# Reading an antibody interface through its mutations

The binder, an antibody Fv, covers a mostly helical surface of a semialdehyde dehydrogenase NAD-binding domain-containing protein from Pseudomonadota. Leucine, alanine and glycine form a nonpolar patch there, with charged side chains nearby. All structures and binding effects here are computed, and none has been tested experimentally.

Target sequence: MKTVLILGATGQVGQALLQLALQHPEISRVVAPTRRPLPPHANLDNPLVAYEALPEDATWWKADLALCGLGTTLRQAKSQAGFFRVDHDYVLAAAGLAQRAGTPAFDLVSSLGADASSRLFYLRTKGETEQALTTLGFA

Starting design: VH: EVQLVESGAEVKKPGSSVKVSCKASGYTFGYYAIHWVRQAPGQGLEWMGGISLLIRKIYYAQKFQGRVTITADESTSTAYMELSSLRSEDTAVYYCARPLGLLAISLEVWGQGTTVTVSS VL: QSALTQPASVSGSLGQSVTISCTGTSSDIISDGYVSWYQQHPGKAPNLMIYEDKRASGVSNRFSGSKSGNTASLTISGLQAEDEADYYCSSSVSYSNIVFGGGTKLTVL

Predicted structure:
């Protein structure tokens, strides 16, 4: 019986992760923190959060696995700083909180072609986030 | 209640080093970054760098790369900034500051400042 | 010297409004940046007043921040004697790298 933490569950990737987790026979609890409520489900725990002010002491940072679908496009983020803040800062803060709570694994689901050496700012930001995650010491 | 308390004033000779401490209280030290900002007499604010134990990253302003070392000790809730090869231009007040959020860049809580005077 | 330019000084009378500008040397440092404003009284550490368009905790609603294009603005309405201080803007783009403006001395007449 497993508990899975899903970040960014309202996004396109996050909704796919949520549906797969809710249907998985070995997953009994899905924790999906979101800004806006999700449709209810018997296995779903949906705390409402602001990613600018993540709850540091929440017990649900501890899970058996964390999956992260957090992300945005440059159109949705009104600036490069807004895009970097979501794709880099919020992902890293969530990973850090999960790691310190004892979550053994954190998987960032990013767009195809993420590469820190990419010439495109979008792809570089996603690749830099993935590289930074490797320094946090997940199993 | 959240406080940052810095070490006392220092007088240094050119060519030496200074290490300023910043002791935090009233919050979970390892969750927030600590940034260092200096202010020379009659001058503006200048960011030097920062450290986050949460994500295990240290950032240095390009101007100070190679001369500044930023560290932290979570067991004592203390951050440190060491500036080497001091010059008279390094005479300034050195502040530590904690951001508003875990990785935010808006500096909400400030230490009282440490005056470092570099003179021969 | 700084990538953010502020006027060296501004003044206003008690009860009036003033606006302090912060202009980037390139159009992306403000428009693409996360902008903050700090107040500093003589001999004191800076105090965070505004982050983007939001007030820091405990800051009077007389303070507001905005940005348009390459310029960020801090507006202080209903000027009081205690508002006399130095004001700094800052911005950060892409990385944890903070740039401060040169500062503006506000005089309340």
């Amino acid at each position: 019986m497993k508990t899975v933490l899903i970040l960014g569950a309202t996004g396109q990737v996050g909704q796919a992760l949520l549906q797969l987790a809710l249907q998985h026979p070995e997953i009994s609890r899905v924790v999906a923190p979101t800004r806006r409520p999700l449709p209810p489900h018997a296995n779903l725990d949906n705390p409402l959060v602001a990613y600018e002010a993540l709850p540091e002491d929440a017990t649900w940072w501890k899970a058996d696995l964390a999956l992260c679908g957090l992300g945005t496009t440059l159109r949705q983020a009104k600036s490069q700083a807004g895009f970097f803040r979501v794709d880099h800062d919020y992902v890293l803060a969530a990973a850090g909180l999960a790691q310190r709570a004892g979550t053994p694994a954190f998987d960032l689901v990013s767009s195809l072609g993420a590469d820190a050496s990419s010439r495109l700012f979008y792809l570089r930001t996603k690749g830099e986030t993935e590289q930074a995650l490797t320094t946090l010491g997940f199993a | 209640e959240v406080q940052l308390v810095e070490s006392g004033a220092e007088v240094k000779k050119p060519g030496s080093s200074v290490k300023v401490s910043c002791k935090a209280s009233g919050y979970t030290f390892g969750y927030y970054a600590i940034h260092w900002v200096r202010q020379a007499p009659g001058q503006g604010l200048e960011w030097m760098g920062g450290i986050s134990l949460l994500i295990r990253k240290i950032y240095y302003a390009q101007k100070f790369q190679g001369r500044v070392t930023i560290t932290a000790d979570e067991s004592t809730s203390t951050a440190y900034m060491e500036l080497s090869s001091l010059r008279s231009e390094d005479t300034a007040v050195y502040y530590c500051a904690r951001p508003l959020g875990l990785l935010a860049i808006s500096l909400e809580v400030w230490g009282q400042g440490t005056t470092v005077t570099v003179s021969s | 010297q700084s990538a953010l330019t502020q006027p060296a000084s501004v003044s206003g009378s008690l009860g009036q409004s003033v606006t302090i500008s912060c202009t980037g040397t390139s159009s992306d440092i403000i428009s693409d940046g996360y902008v903050s404003w700090y107040q500093q009284h003589p001999g004191k550490a800076p105090n965070l007043m505004i982050y983007e368009d939001k007030r820091a905790s405990g800051v009077s609603n007389r303070f507001s921040g905005s940005k348009s294009g390459n310029t960020a603005s801090l507006t202080i309405s209903g000027l009081q004697a205690e508002d006399e201080a130095d004001y700094y803007c800052s911005s950060s783009v892409s990385y944890s790298n903070i740039v401060f403006g040169g500062g503006t001395k506000l005089t309340v007449l």

Binder residues carry H: for the heavy chain or L: for the light chain, while target residues have no prefix. Numbering is sequential along each chain. Each mutant is built on the running best, initially the starting design, and its mutations carry forward only if it is predicted to bind better.

## Mutant 1

Problem: What does H:Y31E/H:Y32N/H:L103I do in CDR-H1 and CDR-H3?

Solution: It is predicted to bind much worse. Originally, H:Tyr31 rests against Glu56, Leu97 and Arg100, H:Tyr32 hydrogen-bonds to Glu56, and H:Leu103 meets Asp89, Leu92 and Ala93. The mutant has no reliable pose, but losing two rings and putting an acid near Glu56 may both hurt.

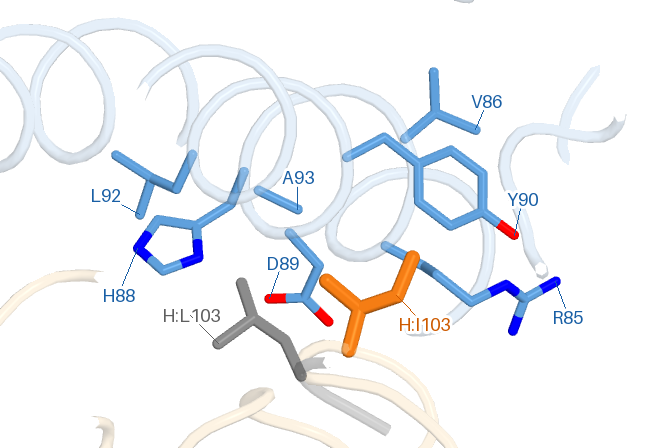
H:L103I is overlaid on the earlier pose near Asp89, Leu92 and Ala93, with the old side chain gray, the new one orange and target residues blue. Only one of the repeated predictions is pictured each time, with dashes for its possible hydrogen bonds; a bond that most other predictions lack is treated as absent in the text.

## Mutant 2

Problem: How does H:R56G/H:L103F/L:S94D fare, spanning CDR-H2, CDR-H3 and CDR-L3?

Solution: Predicted binding is worse. H:Arg56 only grazes the region around Leu136, and L:Ser94 has no lasting contact. Phenylalanine may be too bulky for the place H:Leu103 occupies beside Ala93, though the new contacts are uncertain.

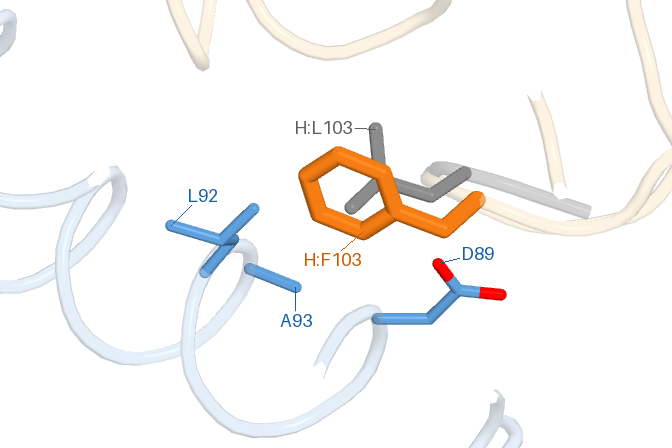
H:L103F is overlaid on the earlier pose beside Asp89, Leu92 and Ala93.

## Mutant 3

Problem: What follows from H:L54V/L:Y34D in CDR-H2 and CDR-L1?

Solution: This pair is predicted to bind much worse. H:Leu54 lies against Ala93 and Gly96, and L:Tyr34 against Arg85. The mutant cannot be placed confidently; both shorter side chains may fall short of their partners.

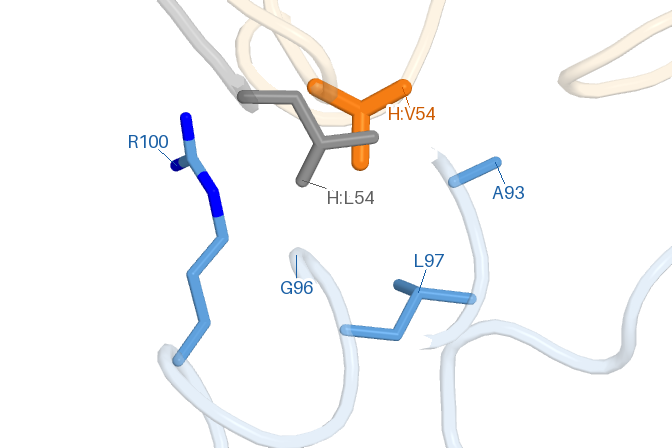
H:L54V appears with Ala93, Gly96, Leu97 and Arg100.

## Mutant 4

Problem: What happens with L:G33I/L:S94F in CDR-L1 and CDR-L3?

Solution: The mutant is predicted to bind worse. L:Gly33 just brushes Ala81, and L:Ser94 has no steady partner. With no dependable new pose, crowding by the larger side chains is only a possibility.

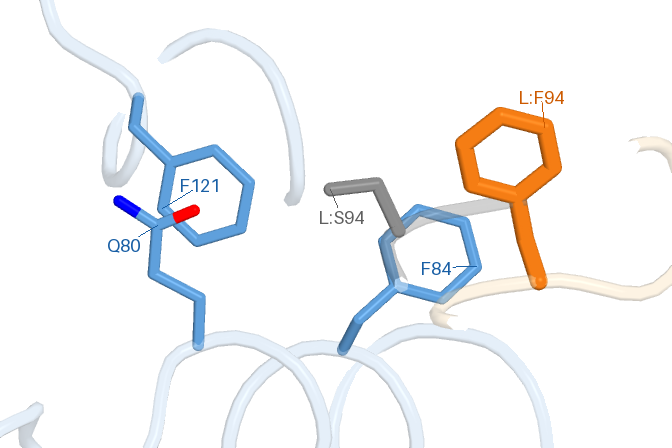
L:S94F is overlaid on the earlier pose near Gln80, Phe84 and Phe121.

## Mutant 5

Problem: How does H:Y31M/H:L103A compare with the running best?

Solution: Much worse binding is predicted. Methionine lacks the flat ring that H:Tyr31 lays against Leu97 and Arg100, and alanine lacks the reach of H:Leu103 toward Leu92. Lost packing is plausible, although the pose is unresolved.

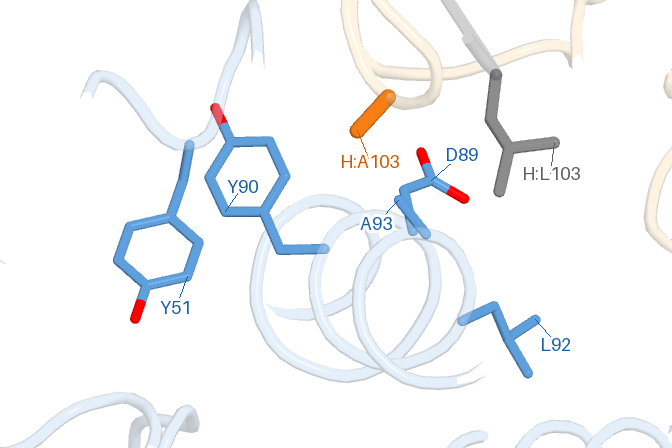
H:L103A appears with Asp89, Leu92 and Ala93.

## Mutant 6

Problem: What is the effect of H:Y31F/L:S94D?

Solution: It is predicted to bind worse. H:Tyr31, which contacts Glu56, Leu97 and Arg100, loses only its hydroxyl, while the unengaged L:Ser94 becomes charged. The new contacts are unclear, and either change could be responsible.

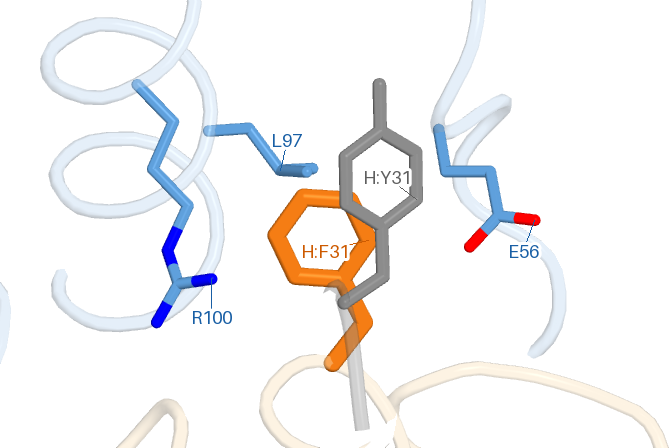
H:Y31F appears with Glu56, Leu97 and Arg100.

## Mutant 7

Problem: How does H:Y32K/L:Y34E/L:S94I fare?

Solution: The prediction is worse binding. Lysine and glutamate replace the tyrosines that meet Glu56 and Arg85, respectively, yet no reliable pose emerges. Complementary charges may be poor substitutes for these rings, though the isoleucine replacing L:Ser94 could also contribute.

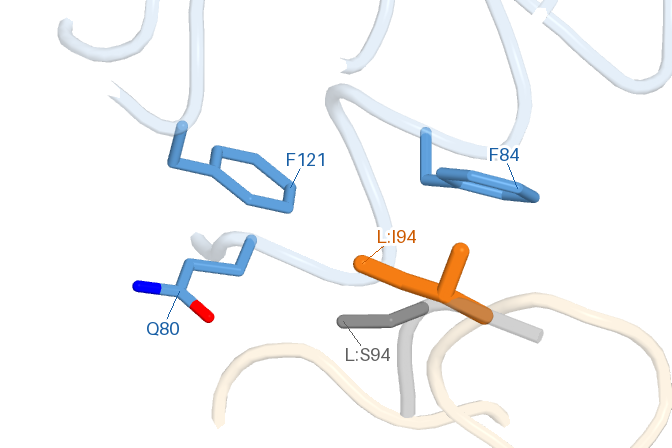
L:S94I is overlaid on the earlier pose near Gln80, Phe84 and Phe121.

## Mutant 8

Problem: What does L:I29V/L:V93I do in CDR-L1 and CDR-L3?

Solution: It is predicted to bind much better and becomes the running best. L:Val93 has no steady contact, whereas L:Ile93, one carbon larger, reaches Gln80 and Phe121. L:Asp32 also gains a hydrogen bond to the Gln80 backbone, and L:Ser94 settles against Phe84.

The added packing probably helps. Neither L:Ile29 nor L:Val29 consistently touches the target, but an indirect effect on loop shape remains possible.

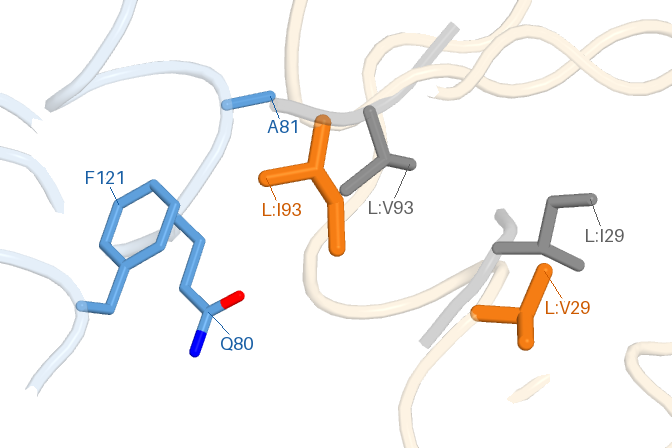
L:I29V/L:V93I appears with Gln80, Ala81 and Phe121.

## Mutant 9

Problem: What follows from L:D32T/L:G33L/L:S94W?

Solution: This mutant is predicted to bind much worse. In the running best, L:Asp32 hydrogen-bonds to the backbones of Gln80 and Ala81, L:Gly33 skims Ala81, and L:Ser94 touches Phe84. Branched or bulky replacements may obstruct this close approach, though their placement is uncertain.

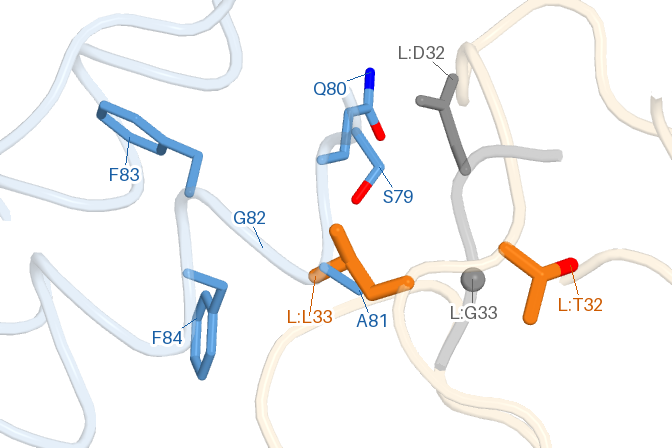
L:D32T/L:G33L is overlaid on the earlier pose near Gln80, Ala81 and Phe84.

## Mutant 10

Problem: What happens with H:Y31N/H:Y32G?

Solution: Predicted binding is much worse. H:Asn31 hydrogen-bonds to Glu56 but gives up the tyrosine's packing, while H:Gly32 loses both the bond and the packing with Glu56. H:Arg56 also lets go of Thr135 and Leu136. New contacts from the H:Gly30 backbone to Arg100 and from H:Leu54 to Ala93 do not compensate, suggesting that the rings supply more than hydrogen bonding.

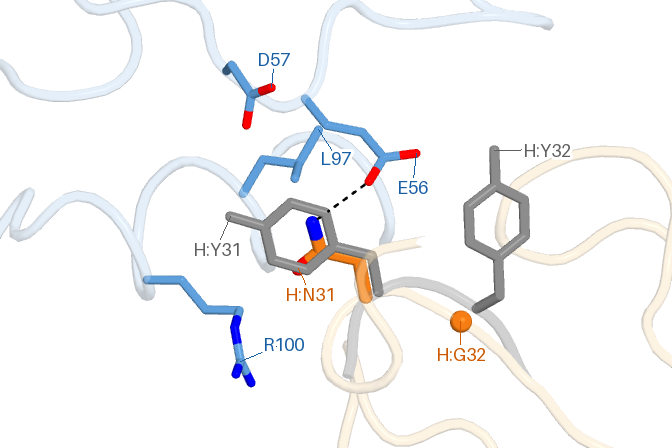
H:Y31N/H:Y32G appears with Glu56, Leu97 and Arg100.

## Mutant 11

Problem: How does H:Y32H/L:I93G fare?

Solution: It is predicted to bind much worse. H:His32 fails to keep the tyrosine's hold on Glu56, and L:Gly93 trades packing against Gln80 and Phe121 for glancing contact with Phe83, Phe84 and Asp89. The binder shifts: H:Leu54 gains Ala93 and L:Ser91 gains Phe83, but L:Asp32 loses Gln80 and Ala81. The replaced side chains may therefore help position the Fv.

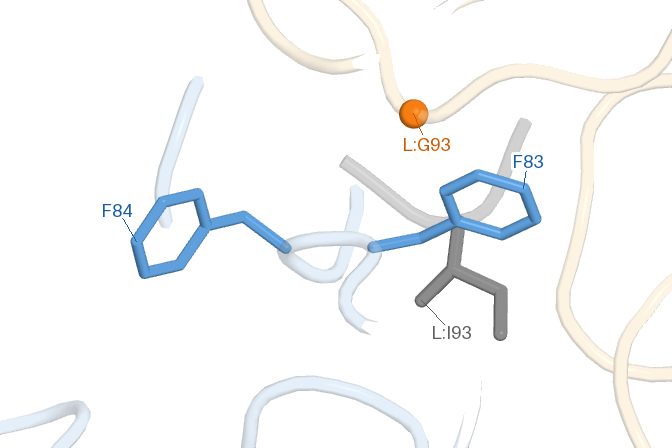
L:I93G appears near Phe83 and Phe84, with the old binder overlaid on the new pose.

## Mutant 12

Problem: What is the effect of L:D32N/L:I93H?

Solution: The pair is predicted to bind much worse, and its pose is uncertain. Asparagine keeps roughly the shape of L:Asp32 beside Gln80 and Ala81. Histidine's polar ring may fit poorly where L:Ile93 meets Gln80 and Phe121.

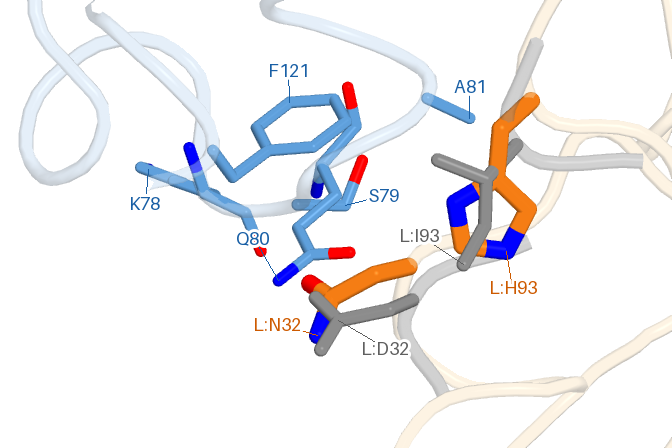
L:D32N/L:I93H is overlaid on the earlier pose near Gln80, Ala81 and Phe121.

## Mutant 13

Problem: What does H:Y31Q/H:L54N/H:L102I do across the heavy-chain CDRs?

Solution: Much worse binding is predicted. All three original residues touch Leu97, with H:Leu54 also covering Gly96 and H:Leu102 meeting Glu56 and Ala93. Two polar amides and altered branching could disrupt this nonpolar cluster, but no trustworthy pose confirms it.

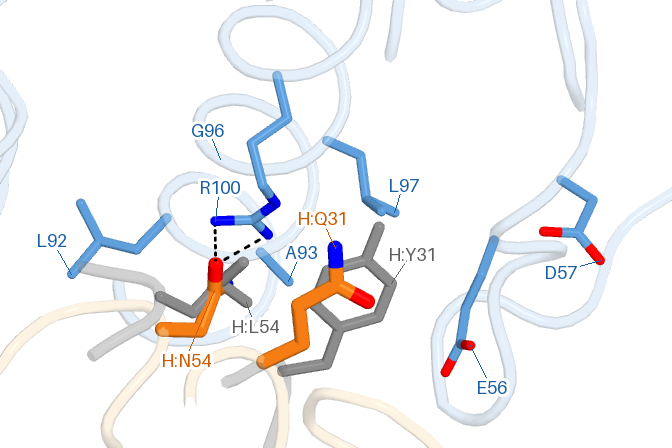
H:Y31Q/H:L54N appears with Glu56, Gly96, Leu97 and Arg100.

## Mutant 14

Problem: How does L:I93L/L:S94F compare with the running best?

Solution: It is predicted to bind much worse. Leucine moves the branch of the side chain facing Gln80 and Phe121, and phenylalanine adds bulk where serine meets Phe84. Either could spoil the fit; the new contacts are unresolved.

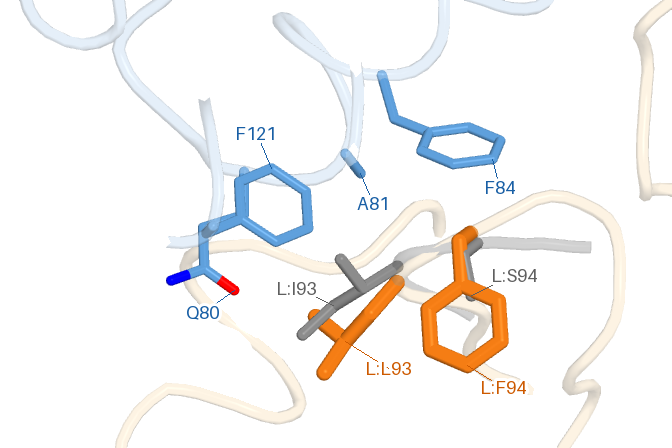
L:I93L/L:S94F is overlaid on the earlier pose near Gln80, Phe84 and Phe121.

## Mutant 15

Problem: What follows from H:A104G/L:D32N/L:S94D?

Solution: This mutant is predicted to bind better and becomes the running best. In CDR-H3, H:Gly104 brushes Asp89, where alanine has no steady contact. L:Asn32 preserves the bonds to Gln80 and Ala81, and L:Asp94 keeps Phe84 while adding Phe121. Relative to the previous running best, L:Tyr95 gains packing against Phe84 and His88 and a hydrogen bond to Asp89.

CDR-L3 may sit more snugly, but no single mutation earns the credit. Both light-chain mutations also occur in mutants predicted to bind worse, so context seems to matter.

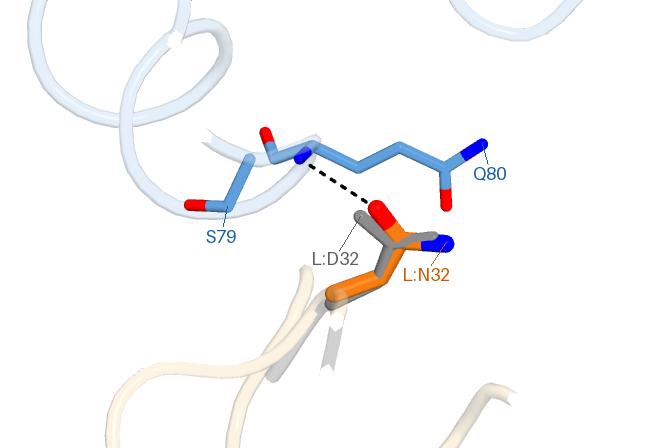
L:D32N appears with Ser79 and Gln80.

## The resulting design

The overall best is mutant 15, carrying H:A104G/L:I29V/L:D32N/L:V93I/L:S94D. It is predicted to bind much better than the start, with a confidently modeled interface.

Final sequences: VH: EVQLVESGAEVKKPGSSVKVSCKASGYTFGYYAIHWVRQAPGQGLEWMGGISLLIRKIYYAQKFQGRVTITADESTSTAYMELSSLRSEDTAVYYCARPLGLLGISLEVWGQGTTVTVSS VL: QSALTQPASVSGSLGQSVTISCTGTSSDVISNGYVSWYQQHPGKAPNLMIYEDKRASGVSNRFSGSKSGNTASLTISGLQAEDEADYYCSSSIDYSNIVFGGGTKLTVL

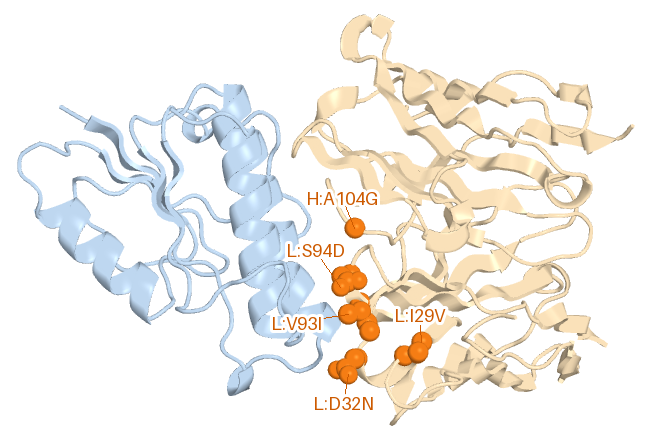
The final complex shows the target in pale blue and the binder in pale orange, with side chains that differ from the start as orange spheres.

## What this target wants

On the heavy chain, the predictions favor keeping H:Tyr31 and H:Tyr32 beside Glu56, and nonpolar H:Leu54, H:Ile55, H:Leu102 and H:Leu103 along the helical surface from Asp89 to Arg100. H:Arg56 bonds to the backbones of Thr135 and Leu136. Salt bridges join H:Glu74 to Arg100 and L:Lys54 to Glu52, though no mutant tests them.

On the light chain, they favor L:Ile93 against Gln80 and Phe121, asparagine or aspartate at L:32 for backbone hydrogen bonds, a small polar residue at L:94, and L:Tyr95 beside Phe84 and His88.

The predictions disfavor combinations that replace the CDR-H1 tyrosines, shorten or reshape the contacting leucines, make L:34 acidic, put glycine, histidine or leucine at L:93, or add large hydrophobic side chains at L:33 and L:94.